Client: A tryptophan on a helix marks this site on cytidine deaminase from Mycoplasma genitalium. How does my 91-residue minibinder meet it?

Target: MKVNLEWIIKQLQMIVKRAYTPFSNFKVACMIIANNQTFFGVNIENSSFPVTLCAERSAIASMVTSGHRKIDYVFVYFNTKNKSNSPCGMCRQNLLEFSHQKTKLFCIDNDSSYKQFSIDELLMNGFKKS

Starting binder: NNFPDLHDAIEHSVKYARSKIPSLSREEALQIVRPAAMHLAFYDDENENFEEVAGKVAKFWKKNFKKLKGGKSLRELYEIAKRILSYLMNP

Predicted complex (target, then binder):
């Protein structure tokens, strides 16, 4: 199945402006596809940094609230000039909780370049009990 | 259509869906609109046209949502899908 990344990136570039990042101005947006539906999240910073909610967890909250728990695709857009961005360990573990063997992750930099990861690649650096 | 982002386009589409199918709650309308957005995430513009995508969405709704099996024909659902996709595709 062909993913329309051009459309997806354009939507993420617009949605990322909703992120609440008064401390770092490092904005991230996430789109999740689950059960033939789309869900979105943006990061939400807190002055107590451990309380900060990443875009991936924000999108997961929307998905779970709508009654769905199985992620098919994740697209994470990092609005920063830094390259080779990926979810942190905490966000990766949260994604793994709702992932399955066919789940795919796309990490998208602000120049629209991307890297694709499979569930096996997520497991190499995450924790998932057999 | 010029929405600031997909979130606003989805909210407008929810209002439109409820105006055409008044029995839908907001949550039920979201369950209709979010799949239309998903179909755009996998739209192959080299091998499909807009009407074909709208047809897929209408058939998906008819198959998967009980409130849409009666009361609306596939043709009526197709017209609603075309309008919603036009909101979601791009400003």
């Amino acid at each position: 199945m062909k993913v329309n990344l051009e459309w997806i990136i354009k939507q993420l570039q617009m949605i990322v402006k909703r992120a609440y990042t008064p401390f770092s101005n490092f904005k991230v947006a996430c789109m999740i596809i689950a059960n033939n539906q789309t869900f979105f999240g943006v990061n939400i910073e807190n002055s107590s940094f451990p309380v900060t909610l990443c875009a991936e967890r924000s999108a997961i909250a929307s998905m779970v609230t709508s009654g769905h728990r199985k992620i098919d695709y994740v697209f994470v857009y990092f609005n920063t000039k830094n390259k080779s961005n990926s979810p942190c360990g905490m966000c990766r573990q949260n994604l793994l909780e709702f992932s399955h063997q066919k789940t795919k992750l796309f990490c998208i930099d602000n120049d629209s370049s991307y890297k694709q990861f499979s569930i096996d690649e997520l497991l190499m650096n995450g924790f998932k009990k057999s | 259509n010029n929405f600031p982002d997909l979130h606003d386009a989805i909210e407008h589409s929810v209002k439109y869906a409820r105006s055409k199918i008044p029995s839908l709650s907001r949550e039920e309308a979201l369950q209709i609109v979010r799949p239309a957005a998903m179909h755009l995430a996998f739209y192959d513009d080299e091998n499909e046209n807009f009407e074909e995508v709208a047809g897929k969405v209408a058939k998906f709704w008819k198959k998967n949502f009980k409130k849409l099996k009666g009361g609306k024909s596939l043709r009526e659902l197709y017209e609603i899908a075309k309008r919603i996709l036009s909101y979601l595709m791009n400003p």

Consultant: That is target Trp7, contacted by binder Leu6, Leu40 and Ala41. Binder Asp5 and Asp8 pair with target Arg18, while the binder's second helix crosses the target strand running from Gln37 to Phe40. All structures and binding effects here are predicted from scored computer models, not measured. Each variant is compared with the reference, the best design so far.

Client: What happens with L30Q, R34T and N90W?

Consultant: The variant comes out far behind in the prediction. Originally, binder Arg34 lies against target Gln37 and Phe39 and hydrogen-bonds to Ser66, binder Leu30 grazes Gln37, and binder Asn90 bonds to target Lys10. Threonine may lack arginine's reach, but the variant has no reliable modelled placement, so the cause is uncertain.

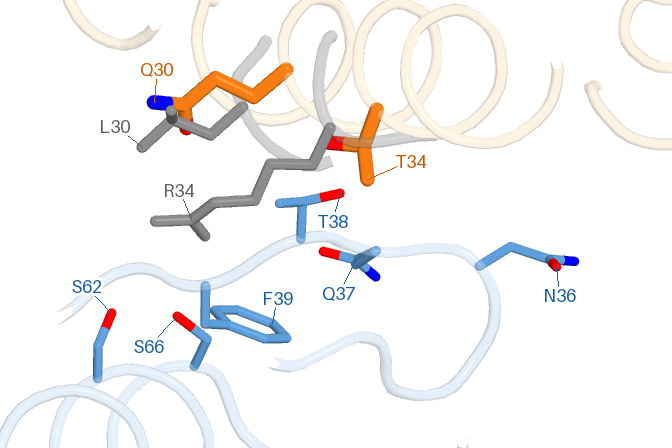
R34T and L30Q, with old side chains gray and new ones orange, near target Gln37, Phe39 and Ser66 in blue. Here and below, any dashes link polar atoms that lie close in one sampled model; only those that persist from model to model count as bonds in the text.

Client: And M38T with L40V, both in the second helix?

Consultant: They are far superior by the score and give us a new reference. Binder Met38 rested against target Ile33 and Asn36; threonine instead hydrogen-bonds to the backbone of target Asn36 and Thr38, and to the latter's side chain. Binder Val40 keeps the Trp7 contact and adds a backbone bond to target Asn4. A small hydroxyl side chain plausibly suits this exposed backbone, though neither edit is tested alone.

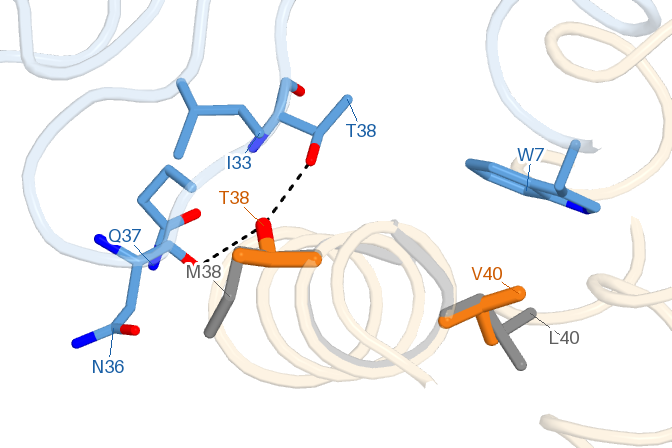
M38T and L40V beside target Trp7, Ile33, Asn36 and Thr38.

Client: How about D5E and H7F?

Consultant: The calculation strongly disfavors them. In the reference, binder Asp5 nestles against target Met14 and Ile15 and forms a salt bridge with Arg18, while binder His7 touches target Arg18 and Phe40. The larger replacements might crowd this patch, but no dependable arrangement emerges to confirm that.

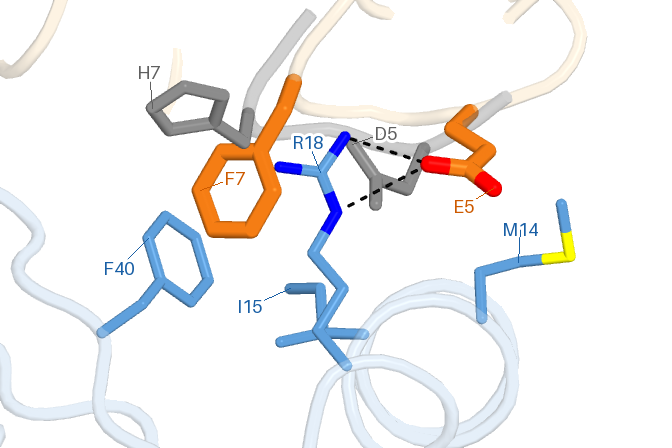
D5E and H7F with target Met14, Ile15, Arg18 and Phe40.

Client: What do R34N and E46Q do?

Consultant: They come out far behind in the prediction. Binder Asn34 still bonds to the backbone of target Thr38, but no longer reaches Phe39 or Ser66. Binder Glu46, in a loop, only brushed target Lys2, so I suspect shortening residue 34 matters more, though the edits are not separated.

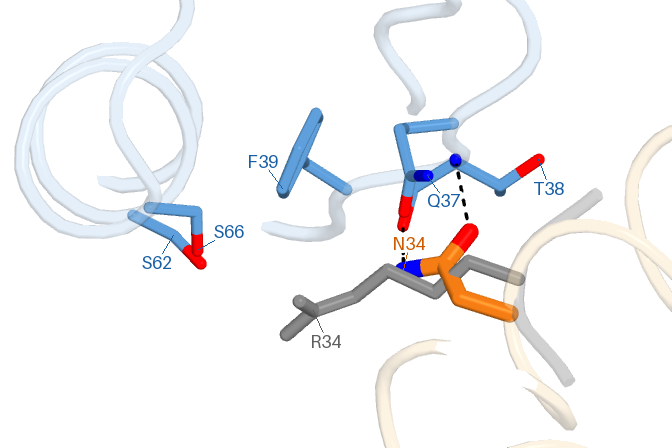
R34N facing target Gln37, Thr38, Phe39 and Ser66.

Client: Suppose we take P35S, A37V and N49S.

Consultant: The calculation favors this variant, and it becomes the reference. Binder Val37 settles against target Thr38, which alanine hardly reached, so its branched side chain may fill a gap. Binder Ser35 loosens proline's contact with target Gln37, but might make a more regular helix. Binder position 49 has no lasting target contact either way. The credit belongs to the set.

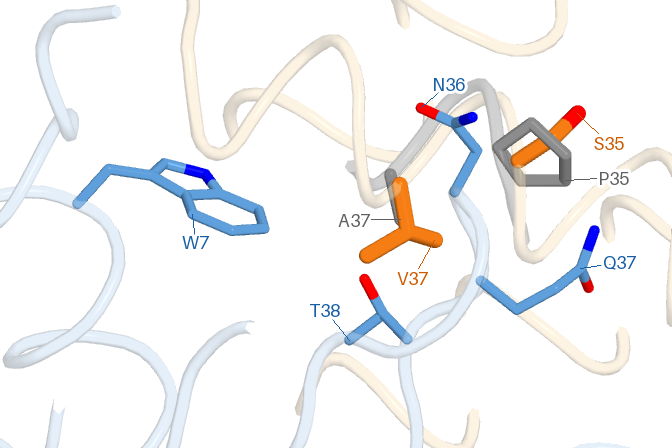
P35S and A37V near target Asn36, Gln37 and Thr38.

Client: What about L6I and Y16F in the first helix?

Consultant: The pair is slightly superior by the score and is carried forward. Binder Ile6 meets target Trp7, Gln11 and Phe40 just as leucine did, and binder position 16 stays off the interface. Different branching may fit the aromatic rings a little better, but the contacts offer no clear explanation.

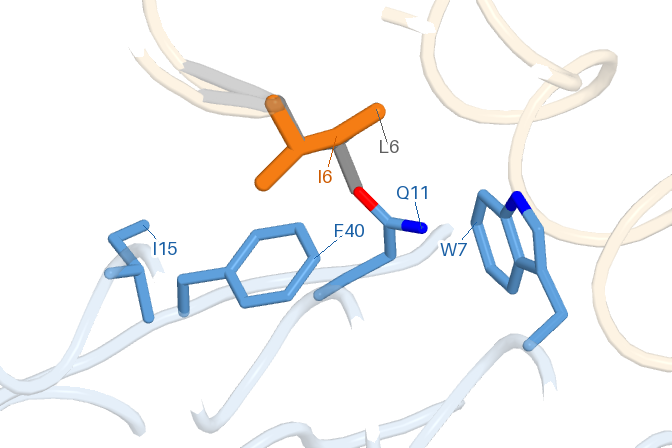
L6I among target Trp7, Gln11, Ile15 and Phe40.

Client: How do D5V and V40Y fare?

Consultant: They are far inferior by the score. Binder Val5 touches target Met14, Ile15 and Arg18 but cannot form a salt bridge, and binder Asp8 loses its bridge too. Binder Tyr40 stays against target Trp7 and makes a backbone bond to Asn4. Leaving Arg18 without its acidic partners is a likely cost, though tyrosine's bulk could contribute.

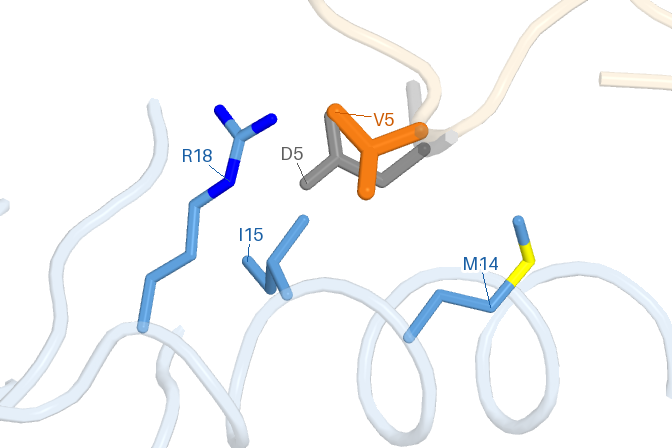
D5V beside target Met14, Ile15 and Arg18.

Client: And P4F, R34N and T38Y together?

Consultant: That combination falls far behind in the prediction. Binder Asn34 bonds with target Thr38 but gives up the reference arginine's contacts with target Phe39, Ser62 and Ser66. Binder Tyr38 reaches target Ile33 and bonds to Asn36, yet loses threonine's bonds to the target backbone. Binder Phe4 remains peripheral, like the proline. The new contacts apparently cannot replace the old polar network.

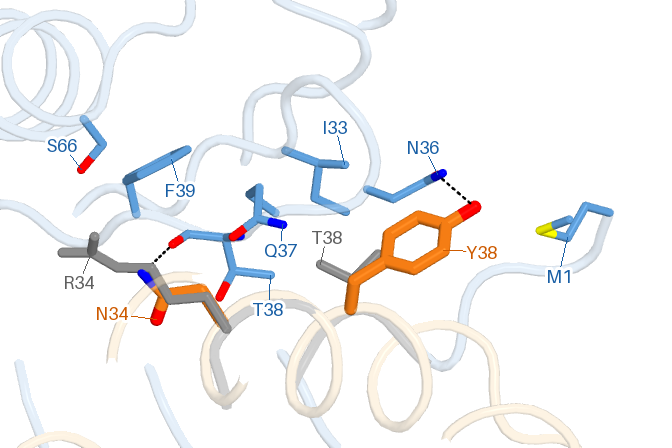
R34N and T38Y with target Ile33, Asn36, Thr38, Phe39 and Ser66.

Client: What comes of H7L with D8E?

Consultant: It is about level by the score, so the reference stays. Binder Glu8 preserves the salt bridge to target Arg18. Binder Leu7 keeps histidine's contact with that arginine and adds target Ile15 and Phe40, while binder Leu88 loses its backbone bond to Trp7. Retaining the charge may explain why the pair is tolerated.

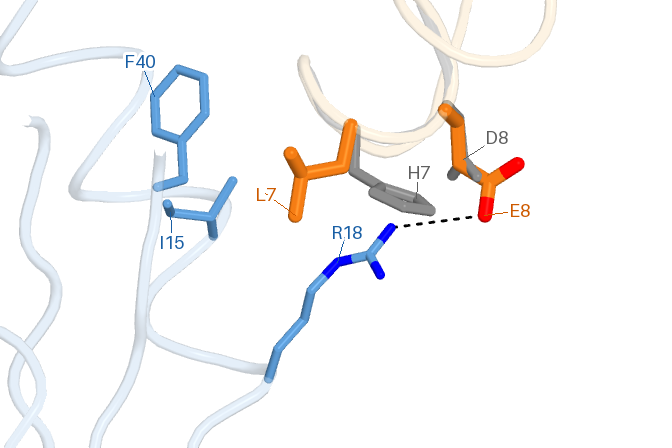
H7L and D8E near target Ile15, Arg18 and Phe40.

Client: What about N1Q, Q31E and V37P?

Consultant: These are disfavored by the calculation. Binder position 1 makes no stable contact, Glu31 keeps the backbone bond to target Gln37, and Pro37 still meets target Thr38. However, binder Arg34 loses target Ser62, and binder Thr38 loses its bond to the target Asn36 backbone. Proline lacks an amide hydrogen and may distort the helix carrying both.

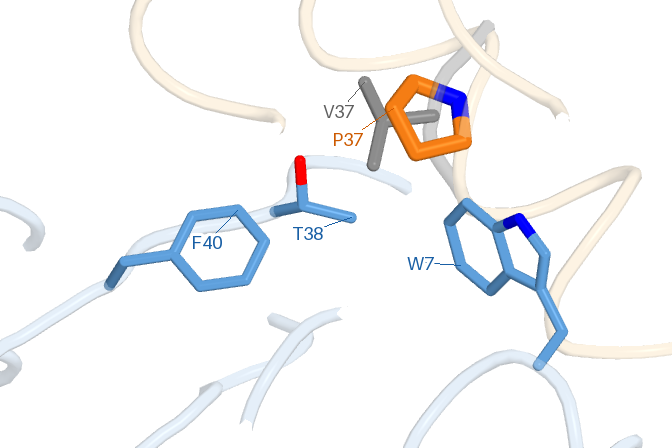
V37P with target Trp7, Thr38 and Phe40.

Client: How do H7Y and Q31F compare?

Consultant: They come out behind in the prediction. Binder Tyr7 adds contacts with target Ile15 and Phe40, including a bond to the latter's backbone, and binder Phe31 now leans on target Gln37. Meanwhile, binder Ile10 loses target Phe40 and binder Arg34 loses Ser62. The larger rings may gain their contacts at their neighbours' expense.

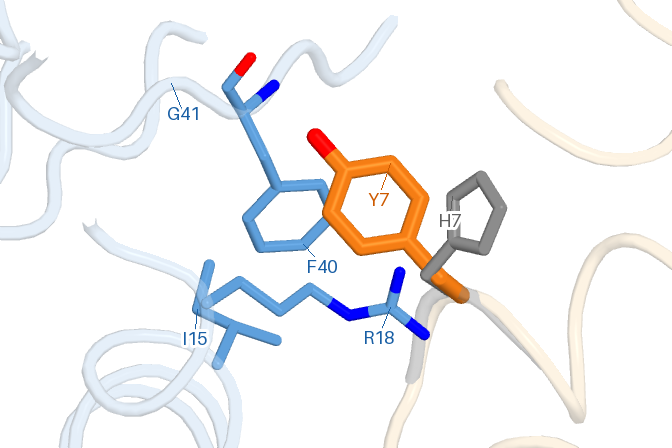
H7Y alongside target Ile15, Arg18, Phe40 and Gly41.

Client: And H7Q with P91T?

Consultant: This variant is inferior by the score. Binder Gln7 touches target Arg18 as histidine did. At the binder's tail, Thr91 exchanges proline's packing against target Gln11 for hydrogen bonds to Lys10 and Gln11. Binder Leu88 and Met89 both lose their backbone bonds to target Trp7, which may make that a poor trade.

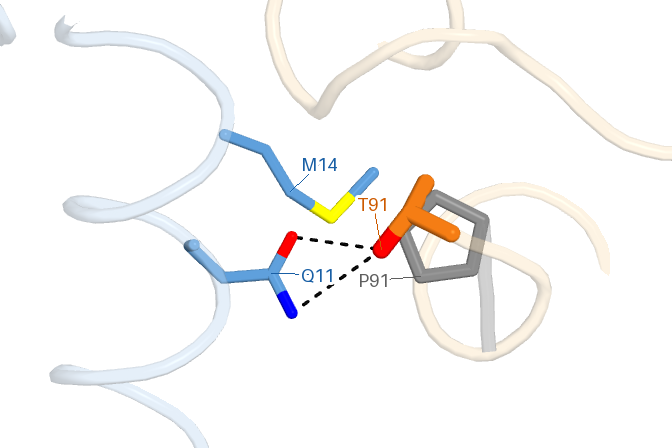
P91T next to target Gln11 and Met14.

Client: What is the result for L30N and L88W?

Consultant: The calculation heavily disfavors them. Binder Trp88, in the fourth helix, keeps the backbone bond to target Trp7. Binder Asn30 loses leucine's faint contact with target Gln37, and nearby binder Arg34 loses its bonds to both target serines. Leu30 may help position the second helix, although the tryptophan's bulk could also be responsible.

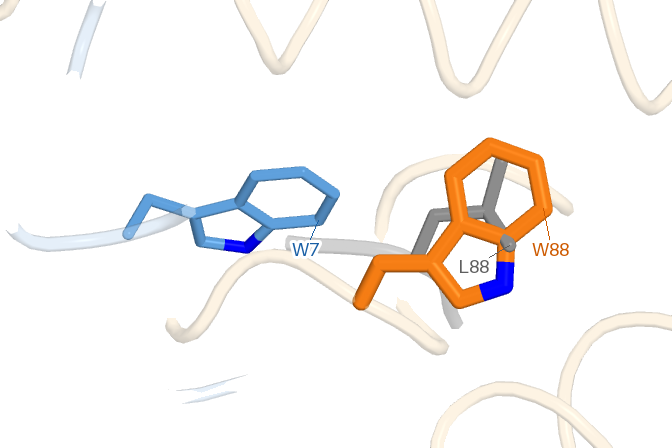
L88W beside target Trp7.

Client: How does D5E do with Q31N?

Consultant: It ends up behind in the prediction. Binder Glu5 retains aspartate's contacts with target Met14, Ile15 and Arg18, salt bridge included, and binder Asn31 retains the backbone bond to target Gln37. Yet binder Ile6, His7 and Ile10 lose target Gln11, Arg18 and Phe40, respectively. The longer acid may displace the first helix, though Q31N could share the cost.

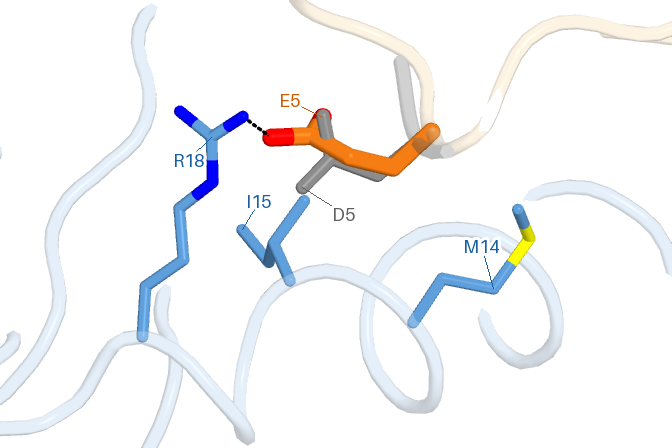
D5E against target Met14, Ile15 and Arg18.

Client: Which design is best overall?

Consultant: The reference carrying L6I, Y16F, P35S, A37V, M38T, L40V and N49S. It is far superior to the start by the score, and its interface is predicted with confidence.

Its sequence is: NNFPDIHDAIEHSVKFARSKIPSLSREEALQIVRSAVTHVAFYDDENESFEEVAGKVAKFWKKNFKKLKGGKSLRELYEIAKRILSYLMNP

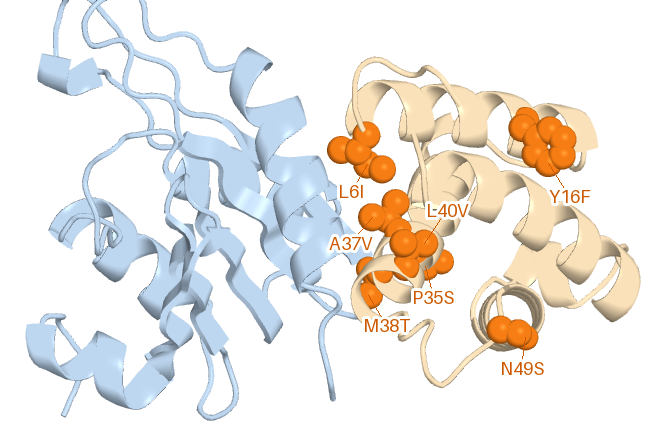
The whole final complex, with the target pale blue, the binder pale orange and side chains that differ from the start as orange spheres.

Client: So what does this target want from a binder?

Consultant: Along the target strand, the predictions favor a long arginine at binder position 34 to reach the serines, a compact valine at 37, and a threonine at 38 to bond with exposed backbone. Around target Trp7, they favor aliphatic side chains at binder positions 6 and 40, with backbone bonds from 88 and 89. Target Arg18 appears to want acids: aspartate at binder position 5, and aspartate or glutamate at 8. Binder Phe42 also covers a hydrophobic patch of target Met1, Val3, Ile33 and Tyr73, though no variant tests it.

Since edits come in groups, each preference is an inference. The predictions argue against shortening binder Arg34, neutralizing or lengthening Asp5, making Leu30 polar, or placing proline at 37 or large aromatic rings at 7, 38 or 40. They favor keeping the established polar contacts intact over adding new contacts that disturb them.